# Side-chain swaps in a minibinder against a KOW domain-containing protein

An arginine on a target loop stood out in the binding site, where four residues from the binder's first helix converged on it. The target was a eukaryotic KOW domain-containing protein, and the binder was a three-helix minibinder of 66 residues. All structures described here, and all gains, losses and neutral effects, were computed rather than measured.

Target sequence: MVKFIKPGKVVLLLRGRYAGRKAVIVQQIDSGSKFHPFGHAIAIGIDRYPRKVTKRMGSSKVSKRSKIKPFIKIINYNHFMVTRYTFELETLKGIVTPETFREPSQREEAKKAIKRILEERYMSGKNRWFFTPIRF

Starting binder sequence: GKEERRRLKKELKRKAQEDAEIYIEEEKDEFSEEEAKELREYYDKKYEIISKMSSRTIRIAIEILQ

Backbone model:
């Protein structure tokens, strides 16, 4: 079951606060741990998506609208659905580890680093579908 | 309505099956026949789980699988 659930794969979250959101798998933990007895993965996703910008907007307004609020979460394999889509991890790899979740300050520092990287990736124009919220 | 929900479930099932086959084809030299079967079963299982959720969640899944 693990071959198609691997780092870099984009998943749809099925449960919890972020149900319906896209996220990217950073690290998989196939065997249970003391605190997570089932297979699970560490994922990075977008809590608040960047807003649409137009050619007429000044640089200050564009900057404000291009901000991204990420989330990080440990997710049971039964609570997400893998997709065929991939998001290149590169600089994100290693920022979030199981150790990150041990203290709130570590989580906040990780999210700050992730925010900078995601905003940089978004501004470069790569992976636009990942940065586009799914609408209803 | 109930008919609209049935249409969404049928669309989700079709899209999930199509996405599984695309995934297998994109990874064609990486998947054994048994692993491809496991992926298809995985998608069938996830379809069953998602089909019991809200119509909103079903629409989200259909959109992602496009």
């Amino acid at each position: 079951m693990v071959k198609f659930i691997k780092p870099g794969k984009v998943v749809l979250l099925l449960r919890g606060r972020y149900a319906g959101r896209k996220a990217v798998i950073v690290q998989q933990i196939d065997s249970g741990s003391k605190f997570h007895p089932f297979g699970h993965a560490i994922a990075i996703g977008i809590d608040r998506y960047p807003r649409k910008v137009t050619k007429r907007m000044g640089s200050s307004k564009v900057s404000k609208r291009s901000k991204i609020k990420p989330f990080i979460k440990i997710i049971n394999y039964n609570h997400f659905m893998v997709t065929r889509y991939t998001f290149e991890l590169e600089t994100l790899k290693g920022i979030v580890t199981p150790e990150t979740f041990r203290e709130p300050s570590q989580r906040e520092e990780a999210k700050k680093a992730i925010k900078r990287i995601l905003e940089e990736r978004y501004m470069s124009g790569k992976n636009r579908w990942f940065f586009t919220p799914i609408r209803f | 309505g109930k008919e609209e929900r049935r249409r969404l479930k049928k669309e989700l099932k079709r899209k999930a099956q199509e996405d599984a086959e695309i995934y297998i084809e994109e990874e064609k030299d990486e998947f054994s026949e048994e692993e491809a079967k496991e992926l298809r079963e995985y998608y069938d299982k996830k379809y069953e789980i998602i089909s019991k959720m809200s119509s909103r969640t079903i629409r989200i899944a259909i959109e992602i699988l496009q």

In the starting design, that arginine, R84, met binder residues D19, I22, Y23 and E26. The following binder loop and helix 2 engaged target K3 and F4, and helix 2 continued across M81 and V82 toward L14. Helix 3 lay against target L12, G20, I134 and F136. Each trial made one swap in the current lead, meaning the best design up to that point, and was compared with it.

Trial 1. Y42I, in helix 2 of the starting binder, was predicted to be damaging. The tyrosine had rested against target F4, I5 and V82 and formed a hydrogen bond with the V82 backbone. Isoleucine lacks both the ring and the hydroxyl, a plausible cause, but the variant could not be placed reliably enough to assign new contacts. Y42 was kept.

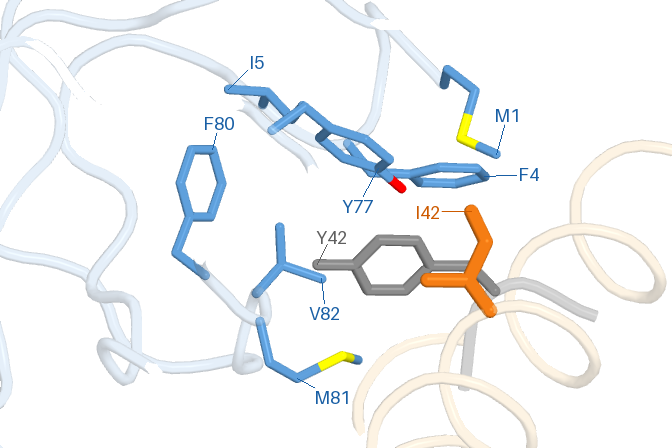
Binder swap Y42I, with the old side chain in gray, the new one in orange and target residues, including F4, I5, M81 and V82, in blue. In every panel, a dashed line is a polar contact in that particular model; a bond that most other predictions lack is treated as absent in the text.

Trial 2. The swap F31E, in the loop after binder helix 1, was predicted to be harmful. Phenylalanine had lain against target K3 and F4. A carboxylate would be a poor cover for F4, although this remained an inference because the variant's position on the target was uncertain. The starting design remained the current lead.

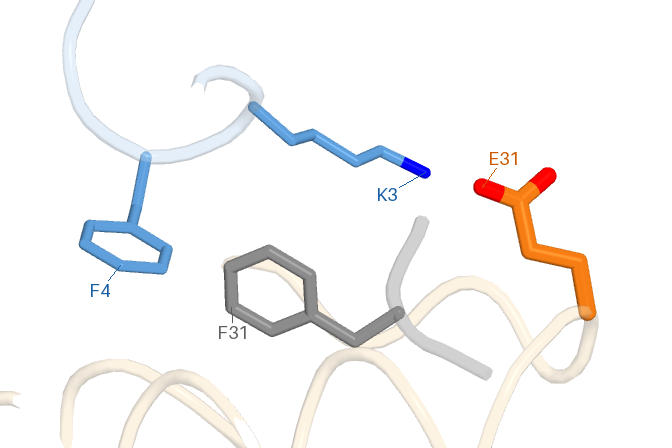
F31E near target K3 and F4, with the variant overlaid on the earlier design's pose.

Trial 3. In binder helix 1, Y23W was predicted to be strongly advantageous. Tyrosine had contacted target F4, K9 and R84 and hydrogen-bonded to the F4 backbone. Tryptophan gave up that bond but kept all three neighbours and added V82 and T83. Its broader ring apparently also outweighed two losses elsewhere: the salt bridge from binder E27 to target K6 and the hydrogen bond from the binder's Q66 backbone to target Y85. This variant became the current lead.

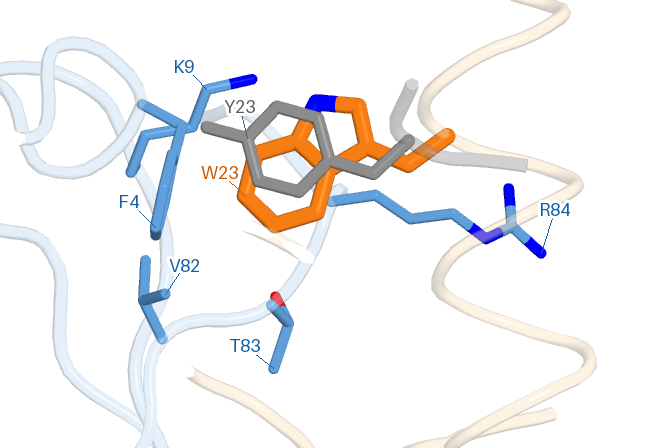
Y23W among target F4, K9, V82, T83 and R84.

Trial 4. At the binder's C-terminus, Q66I was predicted to be damaging and was not retained. Glutamine had only grazed target R84 and Y85, and isoleucine found no consistent partner. So small a change in contacts did not explain the result.

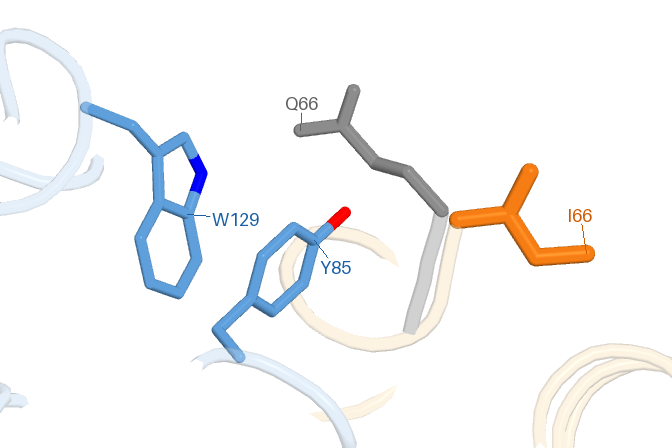
Q66I shown with target Y85 and W129.

Trial 5. Y42L, in binder helix 2, was predicted to be severely harmful. Leucine touched target M1 and F4 but lost the tyrosine's contacts with I5 and V82, including the hydrogen bond to the V82 backbone. Binder E38 gained contact with target F4 while W23 lost it, and binder I64 parted from target K22 and W129. These scattered changes suggested that Y42, which was retained, helped to seat the whole binder.

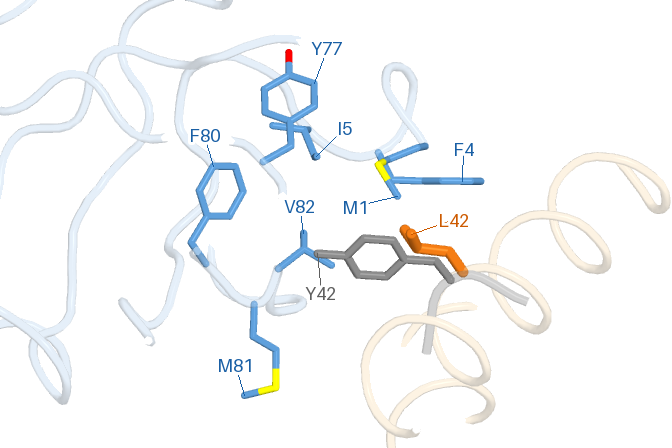
Y42L with target residues including M1, F4, I5 and V82.

Trial 6. The helix 3 swap T57M was predicted to be highly advantageous. Threonine had made no lasting contact, whereas methionine reached target L14 and G20. A long, flexible, nonpolar side chain probably suited this patch, where glycine leaves room for a close approach. Hydrogen bonds also appeared from binder Y42 to the target F80 backbone and from the binder's Q66 backbone to target Y85. M57 joined W23 in the current lead.

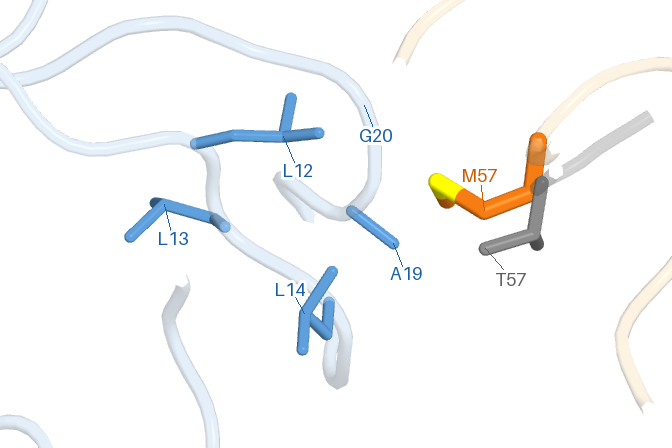
T57M beside target L12, L13, L14, A19 and G20.

Trial 7. At the same binder position, M57R was predicted to be very damaging. Methionine's packing against target L14 and G20 gave way to glancing contact with L14 and A19. Length alone thus seemed insufficient, presumably because a charged group is costly to bury against a nonpolar surface. M57 stayed.

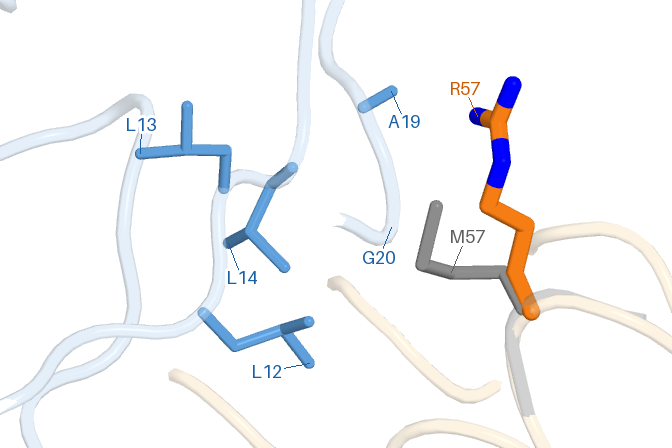
M57R with target residues including L14, A19 and G20.

Trial 8. D19H, in binder helix 1, was predicted to be helpful. Aspartate had formed a salt bridge with target R84; histidine instead lay against T83, R84 and Y85 and hydrogen-bonded to the R84 backbone. This wider fit to the loop appeared to be worth more than the charge pair. Elsewhere, binder E26 and Y43 gained packing against target R84 and M81, respectively. The binder backbone gained a hydrogen bond from E30 to target K3 and lost one from Q66 to target R84. H19 was carried forward with W23 and M57.

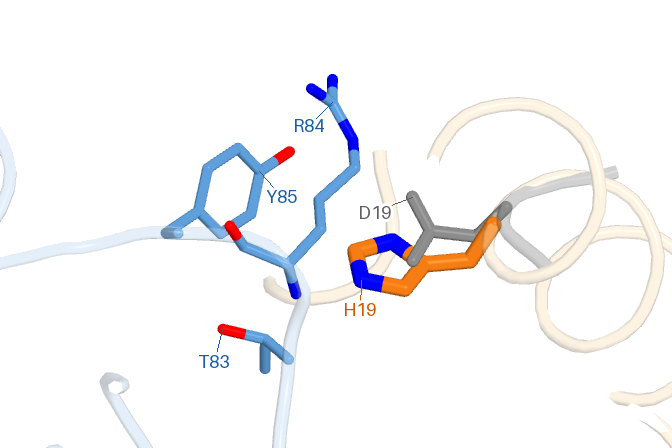
D19H next to target T83, R84 and Y85.

Trial 9. In the loop between binder helices 2 and 3, M53L was predicted to be tolerated. Leucine contacted target L14 as methionine had, and binder M57 added a contact with target A19. One nonpolar side chain seemed to serve about as well as the other, and the current lead was unchanged.

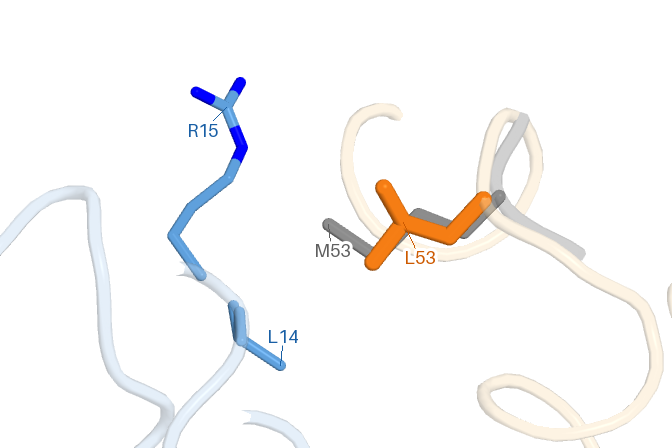
M53L near target L14 and R15.

Trial 10. Removing a helix 3 side chain through R56G was predicted to be harmless. Arginine and glycine each only brushed target F136, so there was probably little to lose. Binder M57 again picked up target A19, with no overall gain, and the swap was not adopted.

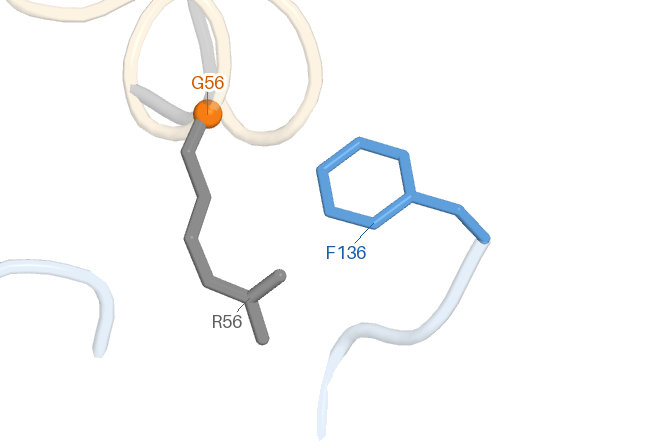
R56G shown with target F136.

Trial 11. The binder loop swap M53F was predicted to be tolerated, without benefit. Phenylalanine preserved the contact with target L14 and extended to R15, while the hydrogen bond from the binder's E30 backbone to target K3 disappeared. The position seemed to have room for a ring but no need of one, and M53 was kept.

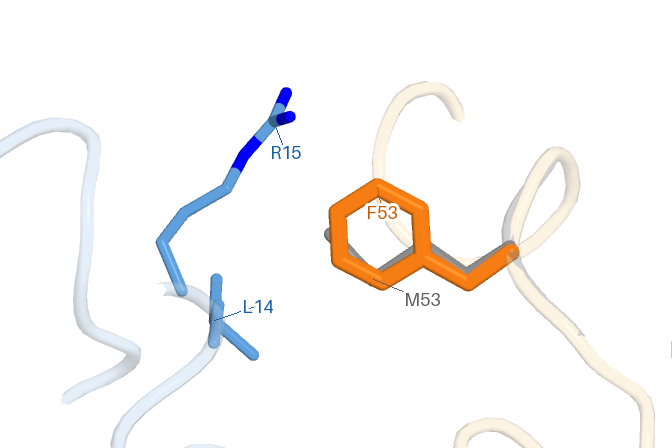
M53F beside target L14 and R15.

Trial 12. Q66N, which shortened the binder's terminal side chain, was predicted to be harmless. Both residues hydrogen-bonded to target Y85 through their own backbone, which may explain why the length of the amide side chain mattered little. The current lead retained Q66.

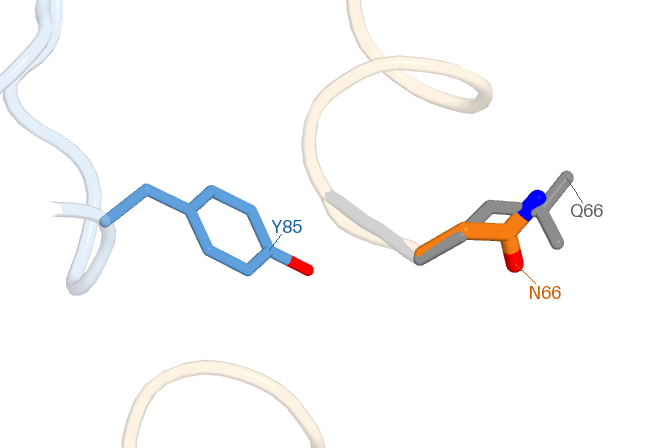
Q66N next to target Y85.

Trial 13. In binder helix 1, H19L was predicted to be harmful. Leucine still touched target R84, but it lacked histidine's contacts with T83 and Y85 and its hydrogen bond to the R84 backbone. Binder I22 and E26 also ceased to pack against R84, and binder E27 lost its salt bridge with target K9. Nonpolar bulk appeared to be no substitute for a flat, hydrogen-bonding ring, and H19 stayed.

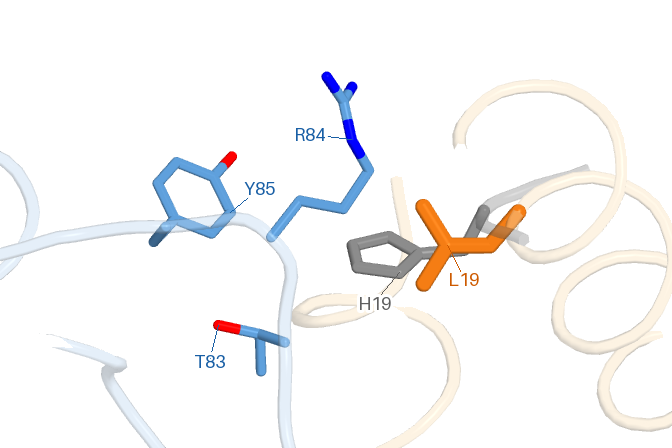
H19L alongside target T83, R84 and Y85.

Trial 14. E35D, in binder helix 2, was predicted to be tolerated. The shorter acid maintained the salt bridge with target K3, suggesting that either length could reach the flexible lysine. The binder's E27 salt bridge to target K9 and its F31 contact with target F4 were lost at no evident net cost. The current lead kept E35.

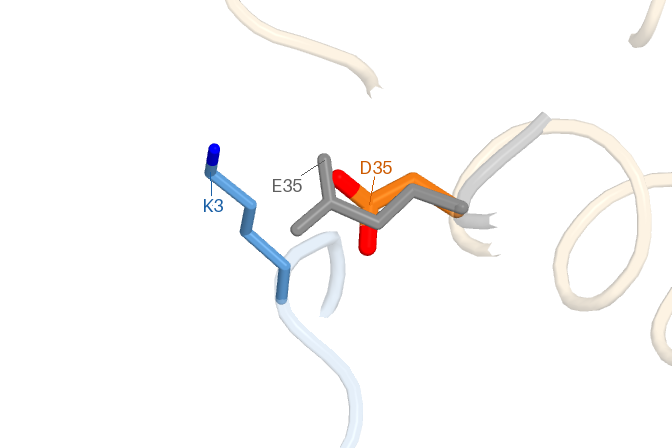
E35D shown with target K3.

Trial 15. The swap E30N, in the binder's first connecting loop, was predicted to be neutral. The glutamate's backbone had hydrogen-bonded to target K3, whereas asparagine made no persistent contact. That bond appeared dispensable, as in trial 11, but the swap offered no gain and was not carried forward.

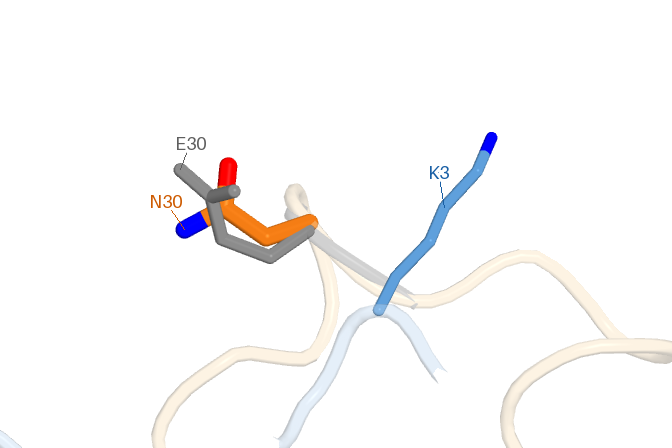
E30N shown with target K3.

Trial 16. In binder helix 2, I50E was predicted to be damaging. Isoleucine had spanned target L14 and M81; glutamate instead formed a salt bridge with R15. Binder Y42 also lost contact with target M81, as did binder M53 with target L14. New contacts from binder K46 to the target N78 backbone and from binder M57 to target A19 did not make up the difference. Covering the nonpolar patch probably mattered more than pairing charges, and I50 was retained.

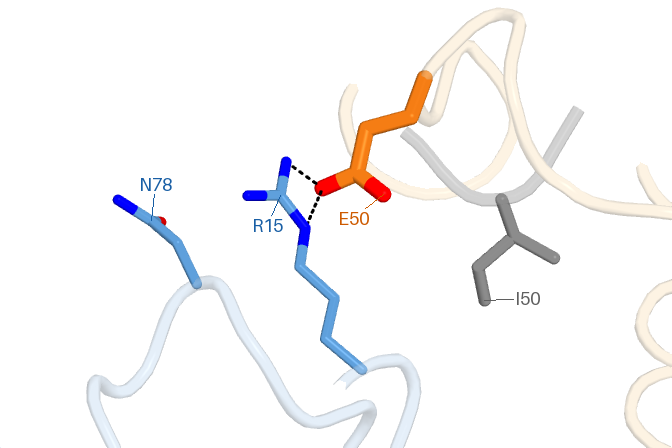
I50E with target R15 and N78, the old binder overlaid on the new pose.

Trial 17. I22K, in binder helix 1, was predicted to be harmless. Lysine lay against target R84 as isoleucine had, despite bringing two positive charges close together. Its hydrocarbon stem may have supplied the packing while its tip remained solvated. The current lead kept I22.

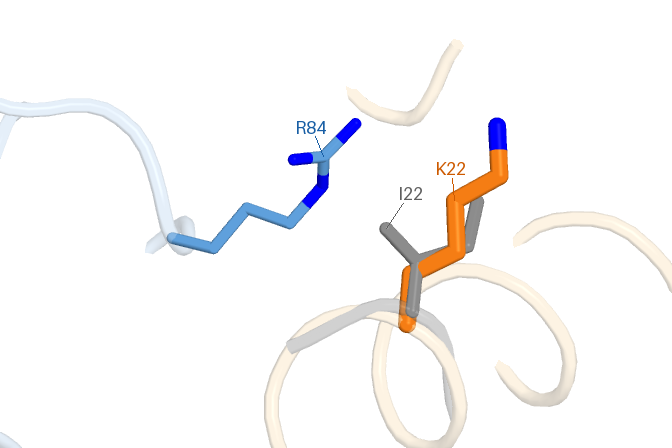
I22K beside target R84.

Trial 18. The charge reversal E26R, also in binder helix 1, was predicted to be tolerated. Glutamate's packing and salt bridge with target R84 were replaced by a like charge near that arginine. The contacts did not explain why this carried no clear penalty. E26 was retained.

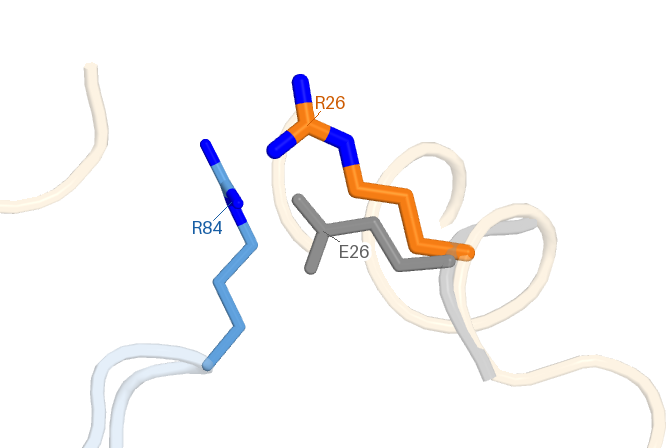
E26R near target R84.

The best design overall was the variant from trial 8, which carried D19H, Y23W and T57M. It was predicted to be far better than the starting design, and its interface was modelled with confidence.

Final binder sequence: GKEERRRLKKELKRKAQEHAEIWIEEEKDEFSEEEAKELREYYDKKYEIISKMSSRMIRIAIEILQ

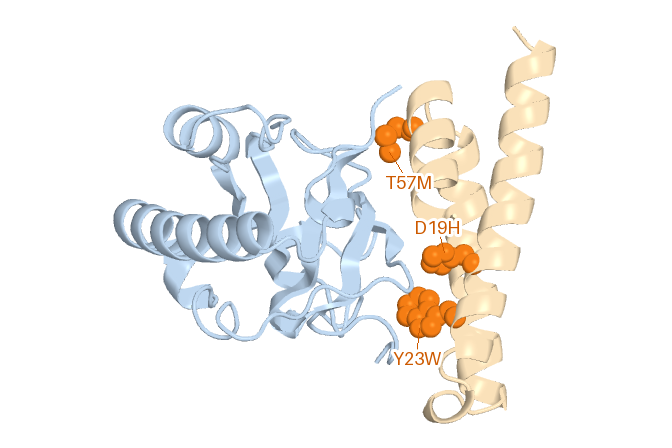
The whole final complex, with the target in pale blue, the binder in pale orange and the side chains that differ from the start as orange spheres.

Taken together, the predictions favored rings around the target's F4 and its V82 to Y85 stretch. Tryptophan at binder position 23 spanned target F4, K9 and V82 to R84, and histidine at 19 combined packing with a hydrogen bond to the R84 backbone. Tyrosine at 42 likewise joined packing to a bond with the target backbone, and phenylalanine was preferred to glutamate at 31. Around target L14, the predictions favored nonpolar side chains: methionine at binder position 57, reaching G20, and isoleucine at 50, reaching M81. Binder K46, I60 and I64 also made extensive modelled contacts but were never varied, so their preferences remained unknown.

The predictions disfavored charged residues at binder positions 31, 50 and 57, aliphatic replacements for Y42 or H19, and isoleucine at 66, where either amide served. Positions 22, 26, 30, 35, 53 and 56 accepted the swaps tried. Although the site was rich in basic residues, the computed preferences depended less on matching their charge than on covering nonpolar surface and fitting rings closely against the target.